User: My target is 7-cyano-7-deazaguanine synthase from Bacillota.

Its sequence: MGPFEKLGKIFNLNRSFDMWLINKVFHIVGHKDRKQYLQYPTTFCNASKPYDKENHVVRYHFLQCPNAEFAKKYNLMHVLLLFCNADYWGISQLHGTLIHQGTCGNCDKCDYCIVGSKNPMAKKYEIVKDENGFLVSQKI

My starting minibinder: QREYSKEEALFMFRLLYVLLQKINRAMENGDKEKFKKYKKAYFEALILAHNPPEKSAKEIANEILKELQ

Backbone model:
Amino acid sequence: MGPFEKLGKIFNLNRSFDMWLINKVFHIVGHKDRKQYLQYPTTFCNASKPYDKENHVVRYHFLQCPNAEFAKKYNLMHVLLLFCNADYWGISQLHGTLIHQGTCGNCDKCDYCIVGSKNPMAKKYEIVKDENGFLVSQKI
Amino acid sequence: QREYSKEEALFMFRLLYVLLQKINRAMENGDKEKFKKYKKAYFEALILAHNPPEKSAKEIANEILKELQ
């Protein structure tokens, strides 16, 4: 099961406090990862985006994913999709919806957008599979 | 600059995936100590994946997994 299954029994991203808390966790983890990147540039390069408190939207970008870079170098993209696709399930376990239109595997960055599943923004996208098996969010 | 063979690269990528799953399970269980330990091991494995030492991929994995015991 995904990393968030047990958290989903405690967390519900349709609750504003839980969205605020998840955003805080992403910023803390993101800050640590950015410090690591300064010392080891073959690790994650990411950018935390300001929390959209009014609309309850978390945005988080990976500008470099070391898993994607390794997969490209050694021609292991068929394995990479297991890494990337799991995030949709993980967020759904928190009663949220992951919206991203690309990953470092099929684009130049991972653009994560996370909302509670009852948020009207979640209804504007559908999950589709691209020609290489990566899941992406397509605007309806 | 050495590079991994195809077999070594697949082995290293599987190690990365296993470490990510251990992180996820620790998070699921609320085990902060295991989360920190597995995340540290995952980042060590990332560095070694991109900067291959003279050791074999199996030796690298054994050392990392031994640290987790």

Where does the binder sit?

Expert: Its two helices cover a largely helical site, including a hydrophobic patch around target Phe70, Tyr74 and Phe83, and the target loop from Tyr40 to Phe44. All structures and binding outcomes here come from computed predictions, not measurements.

User: With the start as the working design, does F13Y/N24E/Y42Q make a better or a worse binder?

Expert: A worse binder, by prediction. Binder Tyr13 keeps the pocket contacts of Phe13 and adds a hydrogen bond to the backbone of target Asn67. However, binder Gln42 loses the bond Tyr42 makes to Asn67 and only grazes target Phe44. Burying a hydroxyl or losing that ring could be responsible.

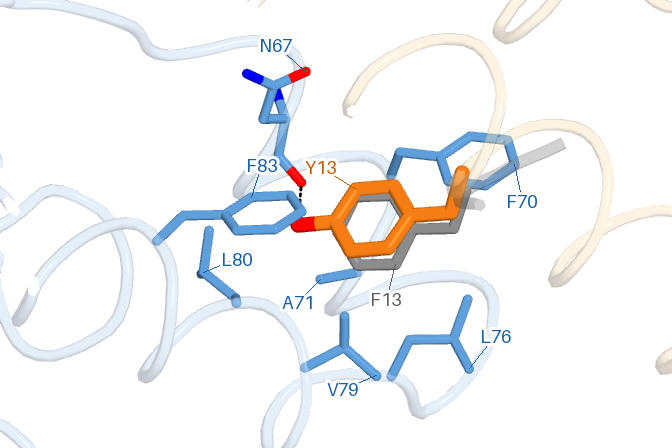
F13Y among target Asn67, Phe70 and Phe83, with the old side chain gray, the new one orange and target residues blue. The close-ups each come from a single predicted structure, whose polar contacts are dashed; the discussion ignores those that don't recur across predictions.

User: Does I47M/A49E/P52L improve complementarity at the interface?

Expert: No, predicted binding worsens greatly, and the mutant cannot be placed reliably. Binder Ala49 normally lies against target Phe70, where a larger, charged glutamate may fit poorly, though it is not tested alone.

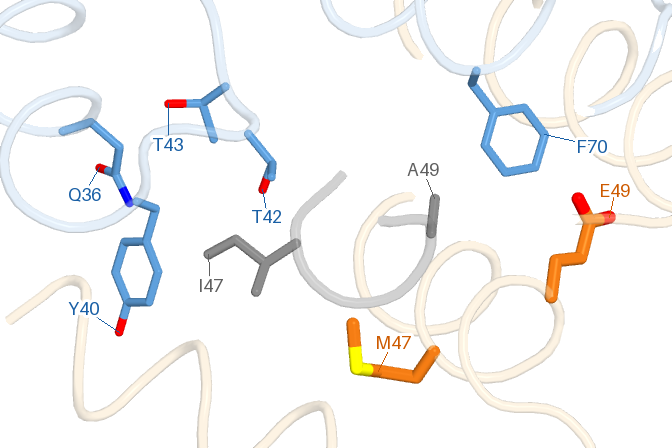
I47M and A49E laid onto the earlier pose, near target Tyr40, Thr43 and Phe70.

User: Would ordering Y17F/N24F/F43N give me a better binder?

Expert: No, an equivalent one is expected. Binder Phe17 keeps target Phe83 but loses Leu82, and binder Phe24 finds no stable partner. Binder Asn43 retains target Gln36 while giving up Thr43 and Phe44, suggesting that this ring is dispensable.

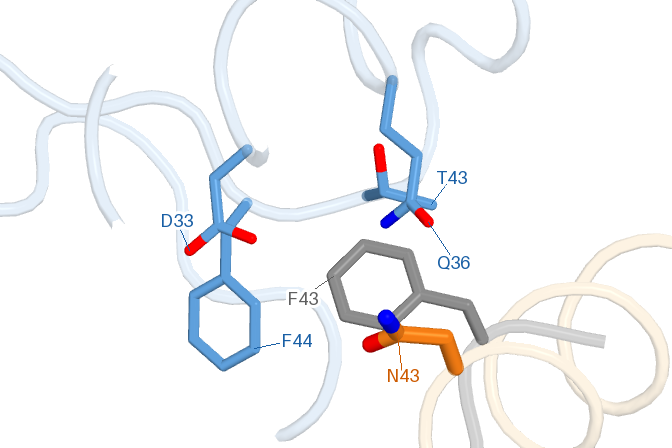
F43N beside target Gln36, Thr43 and Phe44.

User: Will N24F alone let the binder engage more strongly?

Expert: No, about as strongly in the prediction. The ring rests on target Pro3, which the asparagine only brushes, but this apparently adds little.

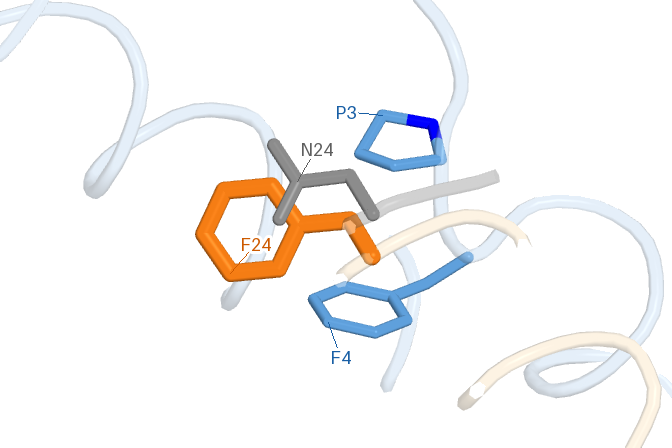
N24F beside target Pro3 and Phe4.

User: Is the Y4I/E28H/L46K mutant better or worse?

Expert: Far worse, as predicted, with no dependable pose. It removes binder Tyr4's ring from target Phe70 and Tyr74, and puts a charge where binder Leu46 meets target Phe44 and Pro66. Either could disrupt hydrophobic packing.

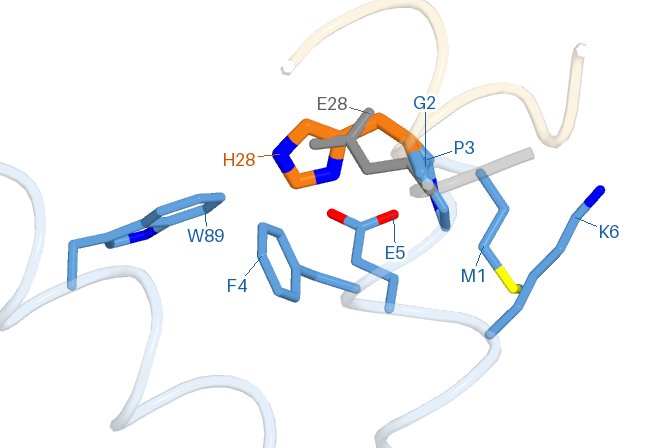
E28H near target Pro3, Phe4 and Lys6.

User: Does Y4I/L10V improve the fit?

Expert: No, computed binding worsens. In the binder's opening loop, Ile4 still touches target Tyr74 but loses the backbone hydrogen bond to it and the contact with target Phe70. Binder Val10 settles against target Leu76, apparently without compensating.

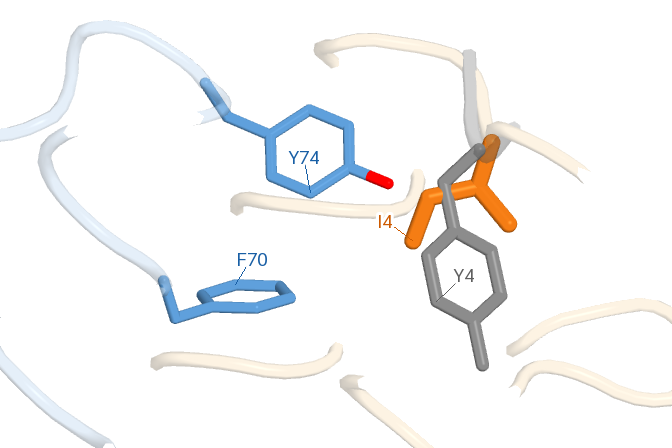
Y4I beside target Phe70 and Tyr74.

User: Would F13Y/L16E give me a better binder than I have now?

Expert: No, a far worse one is predicted. Binder Tyr13 again bonds to target Asn67, but loses target Leu80. Binder Leu16 leans on target Phe83, whereas Glu16 hardly reaches it. A charge beside this hydrophobic patch is plausibly costly.

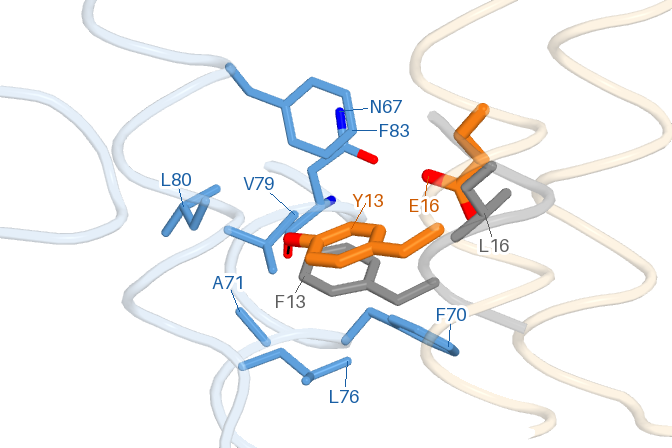
F13Y and L16E near target Asn67, Leu80 and Phe83.

User: Will L10N/K39F let it engage more strongly?

Expert: No, much less strongly, as modelled. Binder Phe39 trades Lys39's salt bridge with target Asp33 for contacts with target Val29 and Lys32. Binder Asn10 brings a polar group near target Leu76 and Val79. The pose shifts and other contacts drop away, with neither substitution isolated as the cause.

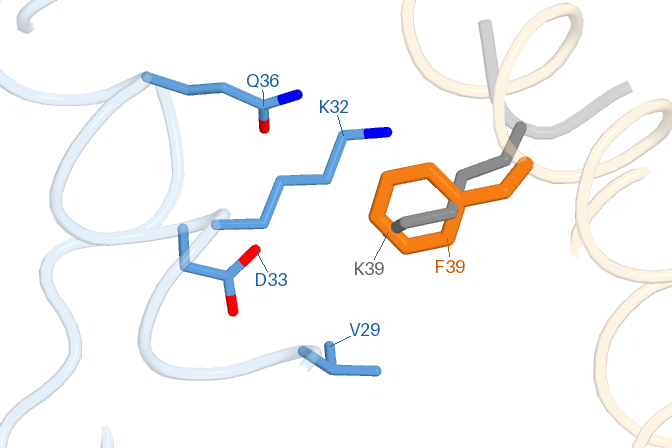
K39F near target Val29, Lys32 and Asp33.

User: Does F43Y make it better or worse?

Expert: Neither; predicted binding stays comparable. Binder Tyr43 gains a hydrogen bond to target Asp33 and keeps Gln36, but leaves target Thr43 and Phe44. Like the asparagine mutant, this suggests a tolerant position.

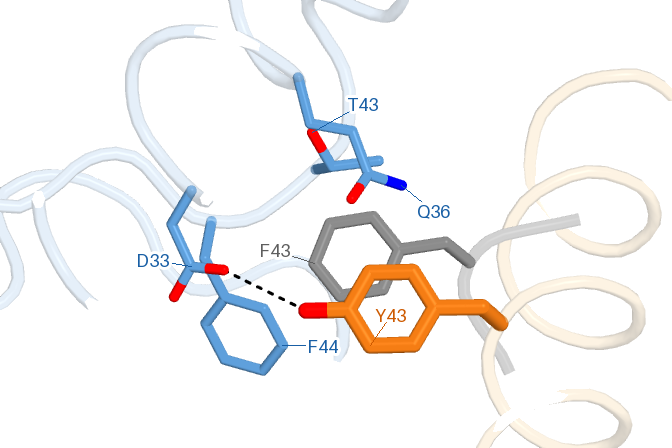
F43Y beside target Asp33, Gln36, Thr43 and Phe44.

User: Does Y17V improve complementarity?

Expert: No, predicted binding worsens sharply. Binder Val17 touches target Phe83 but not Leu82, and binder Phe13 and Leu16 both lose Phe83. A large ring here may help seat this whole stretch of the first helix.

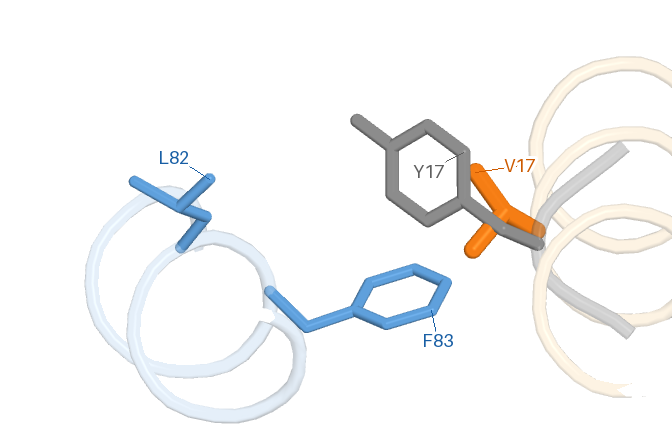
Y17V beside target Leu82 and Phe83.

User: Would ordering M12Q/L46F/A49S get me a better binder?

Expert: No, a far worse one is expected, and its placement is uncertain. Phenylalanine may crowd binder Leu46's spot by target Phe44 and Pro66, while binder Gln12 and Ser49 would add polarity near target Phe70.

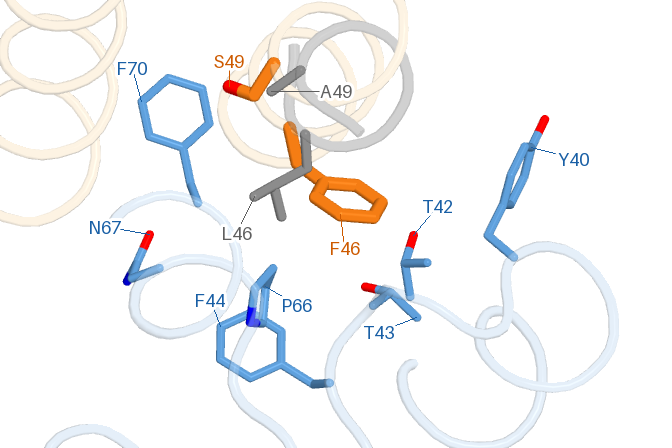
L46F and A49S near target Phe44, Pro66 and Phe70.

User: Will F13Q/K39A/I47P strengthen engagement?

Expert: No, modelled binding is far weaker. The binder adopts a different pose, where none of the new residues holds a lasting target contact. Binder Phe13's ring and Lys39's salt bridge are gone, and proline may distort the second helix.

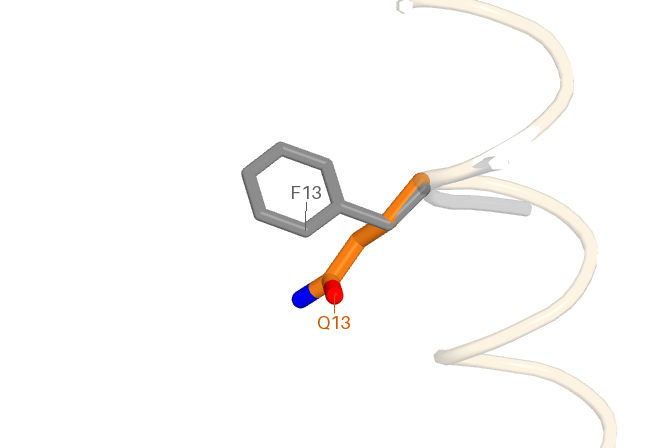
F13Q with the old binder laid onto the new pose, and no target residue close enough to draw.

User: Does L16I/M27F make a better or a worse binder?

Expert: A better binder, by prediction. Binder Ile16 preserves the contact with target Phe83. Binder Phe27 keeps Met27's partner, target Phe4, and also reaches target Leu7 and Val25, while binder Glu28 gains a hydrogen bond to Leu7's backbone. Wider hydrophobic coverage may help, though the substitutions are not separated. This mutant becomes the working design.

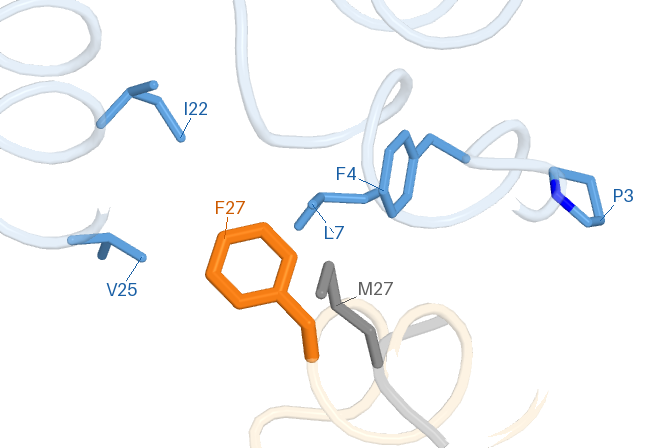
M27F among target Phe4, Leu7, Ile22 and Val25.

User: Does adding Y17F/L20K/I47M improve the interface?

Expert: Yes, computed binding improves. Binder Phe17 keeps target Leu82 and Phe83, and binder Met47 adds target Thr43 to the existing Tyr40 contact. Yet binder Lys20 loses leucine's contact with Phe83, and binder Lys39's salt bridge disappears, so the contacts do not clearly explain the gain. All three substitutions carry forward.

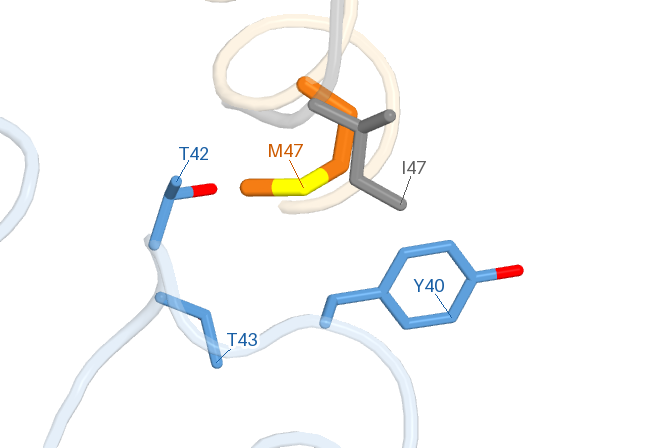
I47M beside target Tyr40, Thr42 and Thr43.

User: Would E28K give me a better binder than that?

Expert: Yes, a better one is predicted. Binder Glu28 lies along target Phe4, Lys6 and Leu7, whereas Lys28 hydrogen bonds to target Gln93. Binder Lys20 now meets target Phe83 and forms a salt bridge with target Asp87, and binder Lys32 reaches target Phe4. The charge reversal may act partly through these neighbours. It joins the working design.

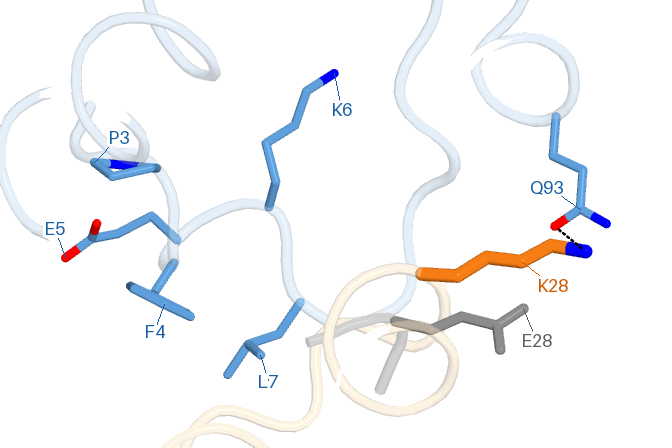
E28K with target Phe4, Lys6, Leu7 and Gln93.

User: Will M12L let it engage more strongly?

Expert: No, about as strongly, as modelled. Binder Met12 only skims target Phe70, and leucine makes no consistent contact, so the position seems peripheral. Met12 stays.

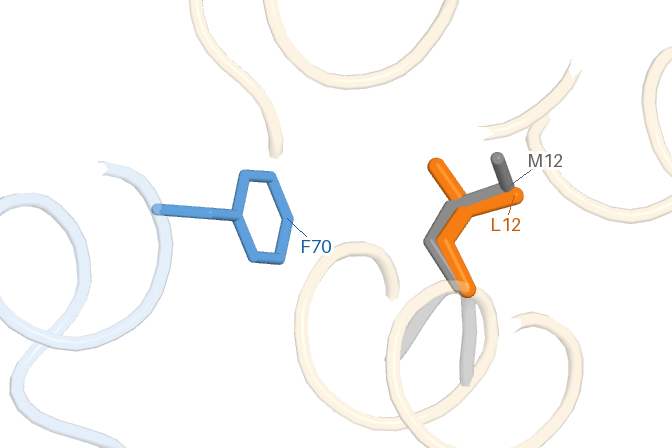
M12L near target Phe70.

User: Is Y4M/K6V/Y42T better or worse?

Expert: Worse, in the prediction. Binder Met4 keeps the backbone bond to target Tyr74 but loses target Phe70, while binder position 6 remains marginal. Binder Thr42 lacks tyrosine's contact with target Phe44 and its bond to Asn67. Earlier mutants lacking either tyrosine also fare worse, hinting that these rings matter.

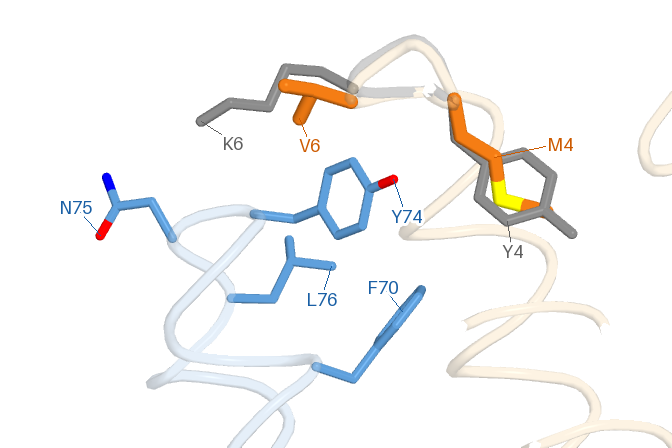
Y4M and K6V near target Phe70, Tyr74 and Asn75.

User: Does L46F alone improve complementarity?

Expert: No, predicted binding worsens greatly. Binder Phe46 keeps target Phe44 and Pro66 and adds Asn67, but binder Met47 loses target Thr43 and binder Phe27 loses target Ile22. The ring is probably too bulky to let the rest of the binder settle.

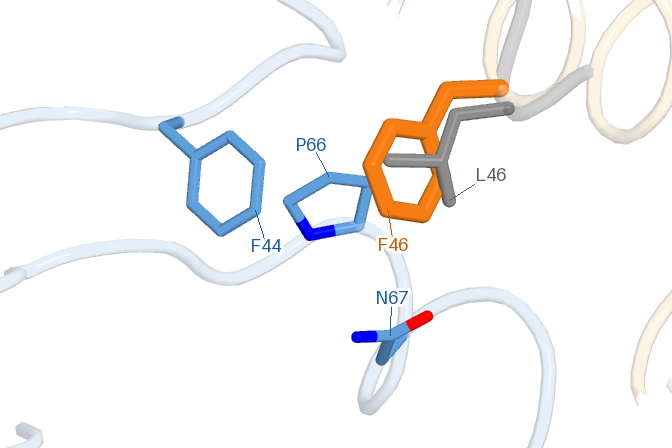
L46F beside target Phe44, Pro66 and Asn67.

User: Which design is best overall?

Expert: The one carrying L16I/Y17F/L20K/M27F/E28K/I47M. It is predicted to bind far better than the start, with a confidently modelled interface.

Its sequence: QREYSKEEALFMFRLIFVLKQKINRAFKNGDKEKFKKYKKAYFEALMLAHNPPEKSAKEIANEILKELQ

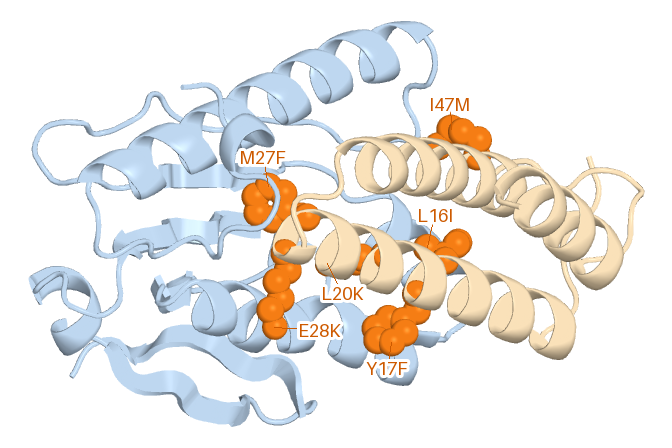
The final complex, with the target pale blue, the binder pale orange and side chains that differ from the start as orange spheres.

User: What does this target want from a binder?

Expert: The predictions favor a hydrophobic face on the binder's first helix: Phe13 in the pocket between target Phe70 and Phe83, an aliphatic residue at 16 and an aromatic ring at 17. Further along, they favor binder Phe27 against target Phe11, Ile22 and Val25, and lysines at 20 and 28 facing target Asp87 and Gln93.

On the second helix, the favored design sets Tyr42 by target Phe44 and Asn67, Leu46 by target Phe44 and Pro66, and Met47 by target Tyr40 and Thr43. Binder Tyr4, small Ala49 and His50 surround target Phe70. Binder positions 12, 24 and 43 tolerate some variation.

The clearest things to avoid are valine at binder position 17 and phenylalanine at 46. With less certainty, since the substitutions come in groups, the predictions also disfavor added polarity at 13, charges at 16, 46 or 49, proline within the second helix, and removing the rings at 4 and 42.